# An antibody Fv against a sigma-70 region 4 domain

The surface covered by this antibody was mostly helical, with exposed hydrophobic side chains set among polar and acidic ones. It belonged to an RNA polymerase sigma factor 70 region 4 type 2 domain-containing protein from Nitrospinota.

Target sequence: MNETTTVANLDELGIVPGNMEKESWLDCLAEGIDDLPVTERLIISLFYYEGLTIQEIALVLEMAEPEVSKIHYDTVLELLKR

Starting Fv: VH: QVQLQESGPGLVKPSETLSLTCTVSGFSVSRSYLHWVRQAPGKGLEWLGVISGNGQTDYNTPFTSRLTISVDTSKNQFSLKLSSVTAADTAVYYCARSPDNPFDHWGQGTLVTVSS VL: EIVLTQSPDFQSVTPKEKVTITCRASQSIYIFLHWYQQKPDQSPKLLIKHASTLASGIPSRFSGSGSGTDFTLTINSLEAEDAATYYCQQAFTYPSTFGQGTKLEIK

All structures and binding outcomes described here were computed, and none was measured. Antibody residues are marked HC (heavy chain) or LC (light chain) and numbered sequentially along each chain.

At the start, HC Tyr33 lay against target Ala58, Leu59 and Glu65, while HC Asn101 hydrogen-bonded to that glutamate. LC Tyr30, Ile31, Phe32 and Phe92 gathered around target Lys70 and Tyr73, and LC Tyr94 rested on target Pro66. Each variant was compared with the parent sequence, meaning the best design up to that point.

## CDR-H1 and CDR-H2 around target Leu59

HC S52I, in CDR-H2, made predicted affinity fall sharply. The serine had only grazed target Leu59, yet with isoleucine the antibody could not be placed reliably. So slight a contact hardly explained the loss, though the site may have lacked room for a branched side chain.

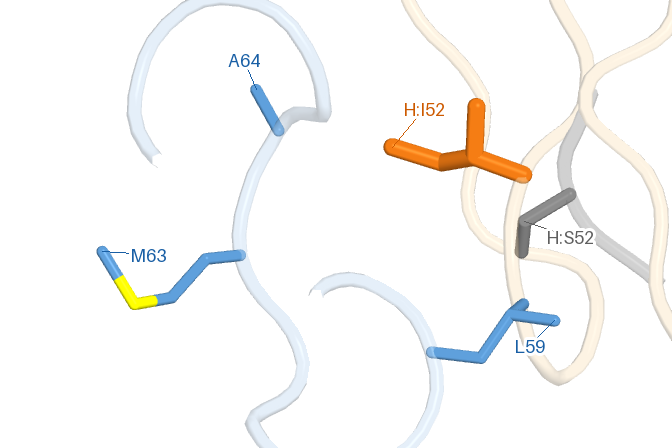
HC S52I laid onto the parent pose near target Leu59, Met63 and Ala64, with the old side chain gray, the new one orange and target residues blue. Only one of the repeated predictions is pictured each time, with dashes for its possible hydrogen bonds; the description keeps to bonds found in a majority of the models.

HC N54I, in the same loop, left predicted affinity about level. Asparagine had brushed target Leu59 and Glu62, and isoleucine brushed only the leucine. Added hydrophobicity apparently bought no real packing, and the asparagine stayed.

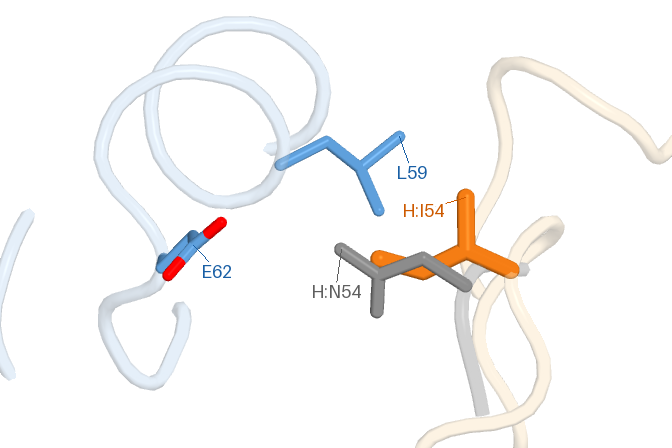
HC N54I beside target Leu59 and Glu62.

With HC S32T, in CDR-H1, the modelled interaction got weaker. Serine had made marginal contact with target Gln55 and Leu59, and the threonine variant had no trustworthy binding geometry. The contacts did not reveal why one extra methyl group mattered.

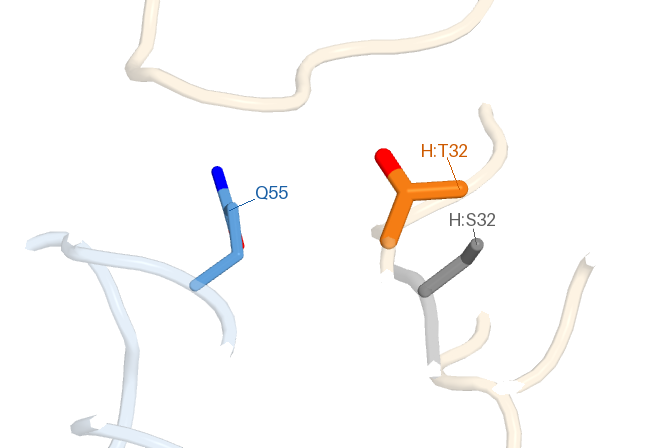
HC S32T beside target Gln55.

Next door, HC Y33R gave a far poorer predicted binder. Tyrosine had spanned target Ala58, Leu59 and Glu65 and hydrogen-bonded to the backbone of target Met63, whereas arginine yielded no convincing complex. A flexible, charged side chain was probably a poor substitute for a ring on this partly hydrophobic patch.

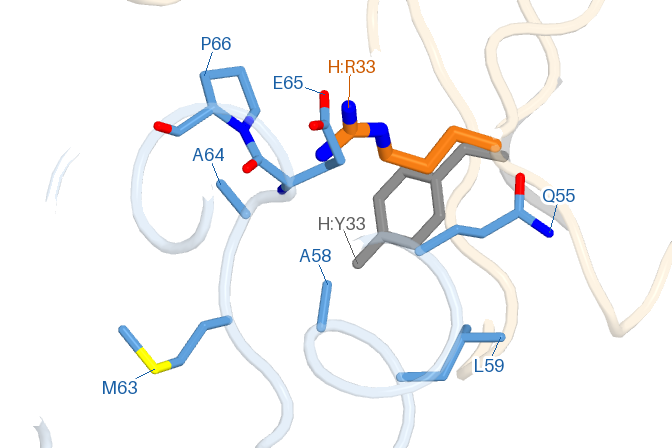
HC Y33R laid onto the parent pose, with target residues including Ala58, Leu59, Met63 and Glu65.

## CDR-L1 on the helix bearing target Tyr73

LC F32L weakened the modelled interaction greatly. Phenylalanine had lain across target Ser69, Lys70 and Tyr73, and with leucine the antibody's position became uncertain. Since leucine is also hydrophobic, the ring's breadth and flatness were likely what counted. The starting design remained the parent sequence.

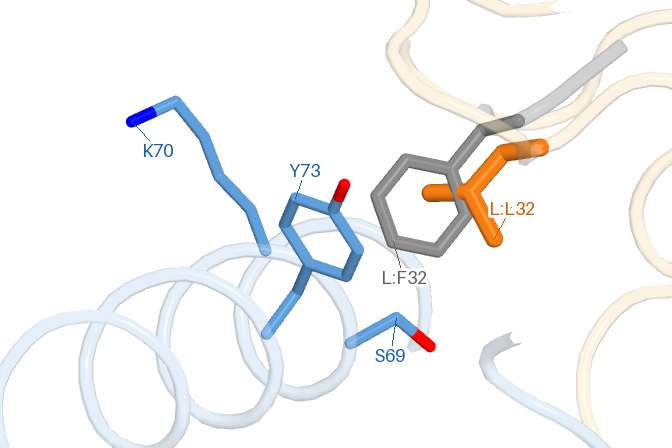
LC F32L with target Ser69, Lys70 and Tyr73.

## The loops around target Glu65 and Pro66

HC S98T, in CDR-H3, made predicted affinity rise and was carried forward. Serine had grazed target Gln55, threonine held no consistent target contact, and HC Asn101 lost its hydrogen bond and packing with target Glu65. These changes did not explain the gain, although a beta-branched residue might have favored a useful loop shape.

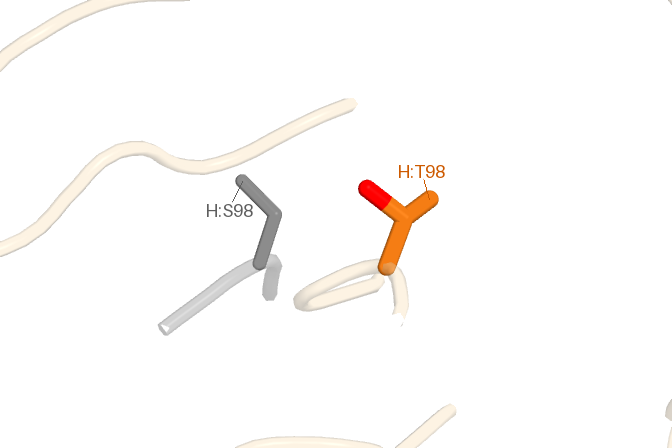
HC S98T with the previous antibody laid onto the new pose and no target residue near enough to draw.

HC Y33L, made in this new parent sequence, lowered predicted affinity steeply. Tyrosine had covered target Gln55, Ala58 and Leu59 while bonding to the Met63 backbone, and the leucine variant found no dependable placement. Leucine offers neither a ring nor a hydroxyl, which suggested that hydrophobicity alone was insufficient here.

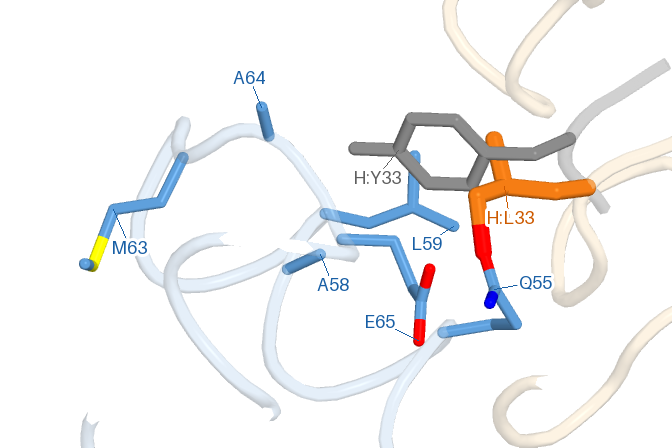
HC Y33L with target residues including Gln55, Ala58, Leu59 and Met63.

LC S96Y, in CDR-L3, gave a better predicted binder and joined the parent sequence. Serine had no persistent partner, but tyrosine reached target Pro66, and LC His50 also came to rest against target Leu13. Aromatic rings sit well against proline, so the added packing plausibly contributed.

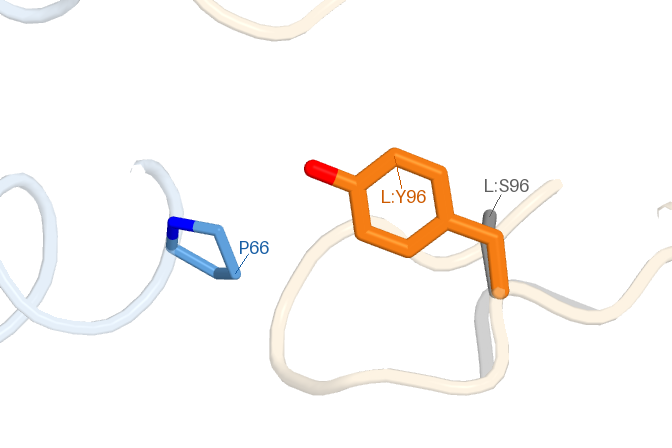
LC S96Y beside target Pro66.

HC T98I left the modelled interaction essentially unchanged. In the current parent sequence the threonine hydrogen-bonded to target Glu65, whereas isoleucine merely skimmed target Gln55. That bond therefore seemed dispensable, and the beta-branching shared by both residues may have mattered more. Threonine was retained.

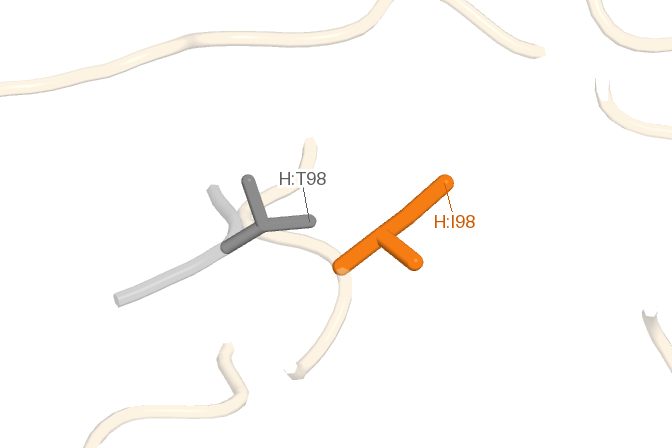
HC T98I with the previous antibody laid onto the new pose and no target residue within drawing distance.

## The aromatic residues of CDR-L1 and CDR-H1

LC F32E produced a much poorer predicted binder. The ring's packing against target Ser69, Lys70 and Tyr73 gave way to a complex that could not be modelled with confidence. Any attraction between glutamate and the lysine apparently failed to make up for the missing aromatic surface.

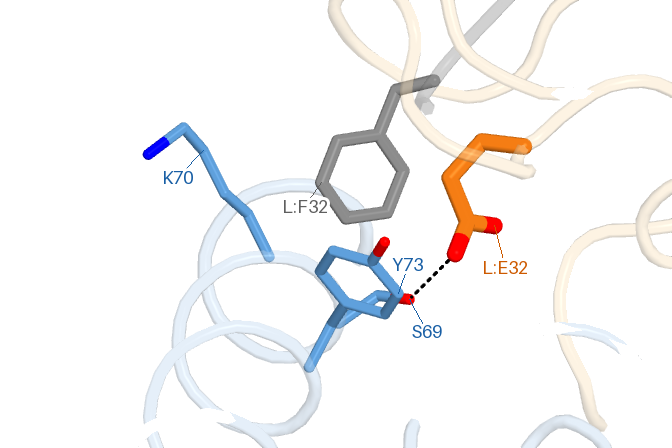
LC F32E with target Ser69, Lys70 and Tyr73.

HC Y33R, now alongside HC S98T and LC S96Y, again cut predicted affinity severely. This time the contacts could be read. Arginine kept a backbone hydrogen bond to target Gln55 and packing with Gln55 and Glu65, but lost target Ala58, Leu59 and the Met63 bond.

Elsewhere, HC Arg31 gained packing with target Glu56, HC His35 bonded to target Glu65, and HC Pro99 formed a main-chain bond with target Ile54, while HC Asn101 lost its backbone bond to target Glu65. The new, largely polar contacts seemed unable to replace the tyrosine's fit, and the mutation was dropped.

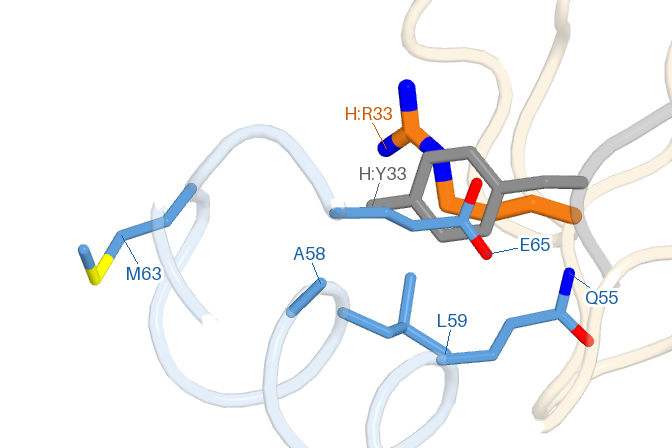
HC Y33R with target Gln55, Ala58, Leu59, Met63 and Glu65.

## CDR-H3 at target Thr53, Ile54 and Gln55

With HC P99Y the modelled interaction got stronger, and the mutation was kept. Proline had lightly touched target Thr53, Gln55 and Glu65. Tyrosine packed against that threonine, and neighboring HC Asp100 gained a backbone hydrogen bond to target Gln55. The larger side chain, release of proline's backbone constraint, or both could have been responsible.

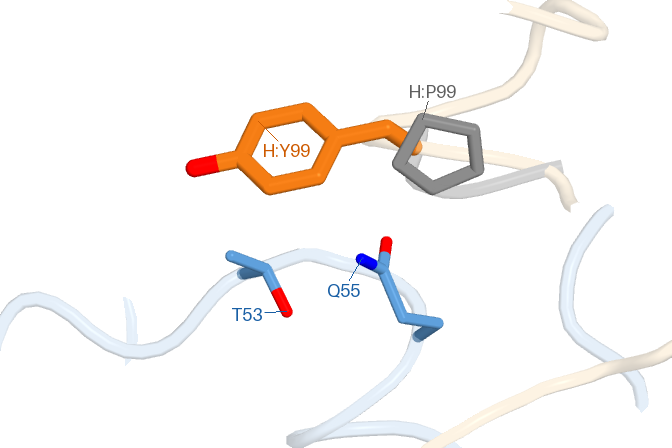
HC P99Y beside target Thr53 and Gln55.

HC D100R sent predicted affinity far below that of the parent sequence. Aspartate had packed against target Ile54 and hydrogen-bonded to its backbone, besides making the bond to target Gln55. Arginine left the binding mode unresolved. Target Ile54 lay at the start of a helix, where exposed backbone amides generally suit a short carboxylate, so reversing the charge probably spoiled that fit.

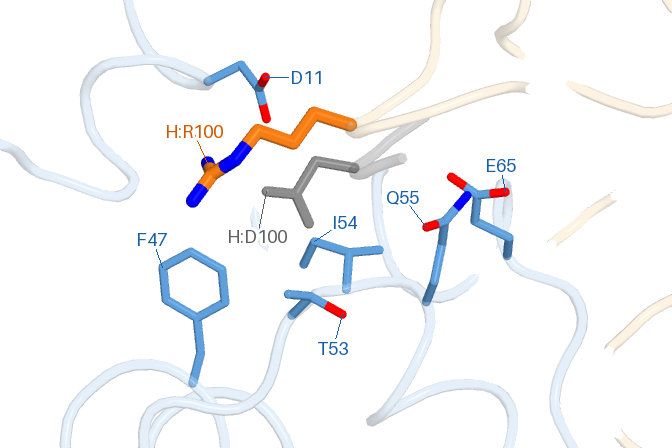
HC D100R with target residues including Thr53, Ile54 and Gln55.

HC D100A was a poorer predicted binder too, though by a smaller margin. Alanine lost the contacts with target Ile54 and Gln55 and lay against target Glu12 instead. HC Tyr99 came off target Thr53, while LC His50 gained a hydrogen bond to the backbone of target Leu13. Alanine presumably removed an anchor without adding arginine's bulk and charge. The aspartate stayed.

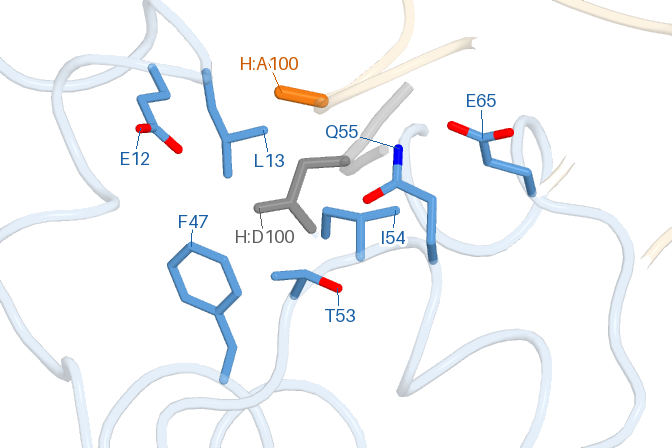
HC D100A with target residues including Glu12, Leu13, Thr53, Ile54 and Gln55.

## CDR-L1 beside target Ser69

LC F32S made the modelled interaction much weaker. Where phenylalanine had covered target Ser69, Lys70 and Tyr73, serine only just reached Ser69, and HC Asn101 lost its hydrogen bond to that same residue. As with leucine and glutamate, the likeliest cause was loss of the ring.

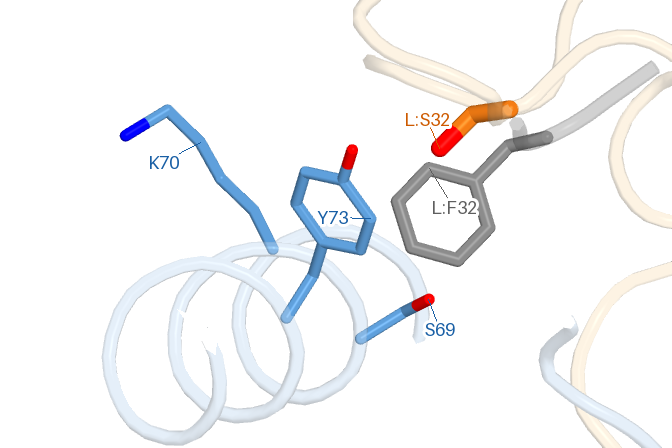
LC F32S with target Ser69, Lys70 and Tyr73.

## The whole interface

The best design carried HC S98T, HC P99Y and LC S96Y. It was a far better predicted binder than the start, and its interface was modelled with moderate confidence.

Final Fv: VH: QVQLQESGPGLVKPSETLSLTCTVSGFSVSRSYLHWVRQAPGKGLEWLGVISGNGQTDYNTPFTSRLTISVDTSKNQFSLKLSSVTAADTAVYYCARTYDNPFDHWGQGTLVTVSS VL: EIVLTQSPDFQSVTPKEKVTITCRASQSIYIFLHWYQQKPDQSPKLLIKHASTLASGIPSRFSGSGSGTDFTLTINSLEAEDAATYYCQQAFTYPYTFGQGTKLEIK

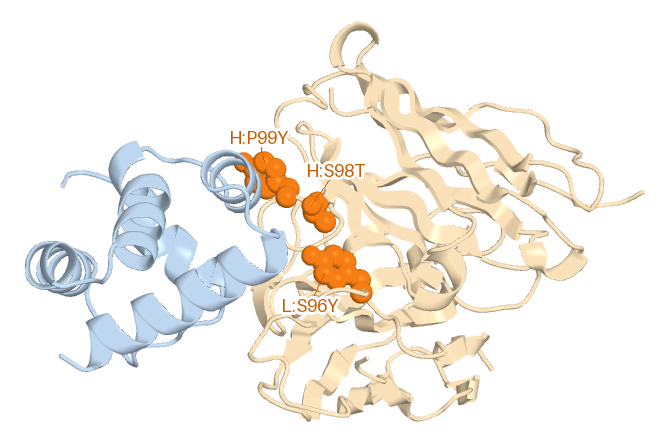
The final complex, with the target pale blue, the antibody pale orange and side chains that differ from the start as orange spheres.

The predictions favored aromatic anchors on both chains: HC Tyr33 over target Ala58 and Leu59, bonded to the Met63 backbone, and LC Phe32 across target Ser69, Lys70 and Tyr73. They also favored tyrosine at LC 96 against target Pro66 and at HC 99 against target Thr53, a beta-branched residue at HC 98, and aspartate at HC 100 to meet the backbone of target Ile54.

HC 54 tolerated isoleucine, but serine was preferred to isoleucine at HC 52 and to threonine at HC 32. The other changes to avoid, on these predictions, were trading either aromatic anchor for a non-aromatic residue and removing the HC Asp100 carboxylate. Although the target was acidic, arginine at HC 33 or HC 100 sharply lowered predicted affinity, which suggested that local fit mattered more than overall charge.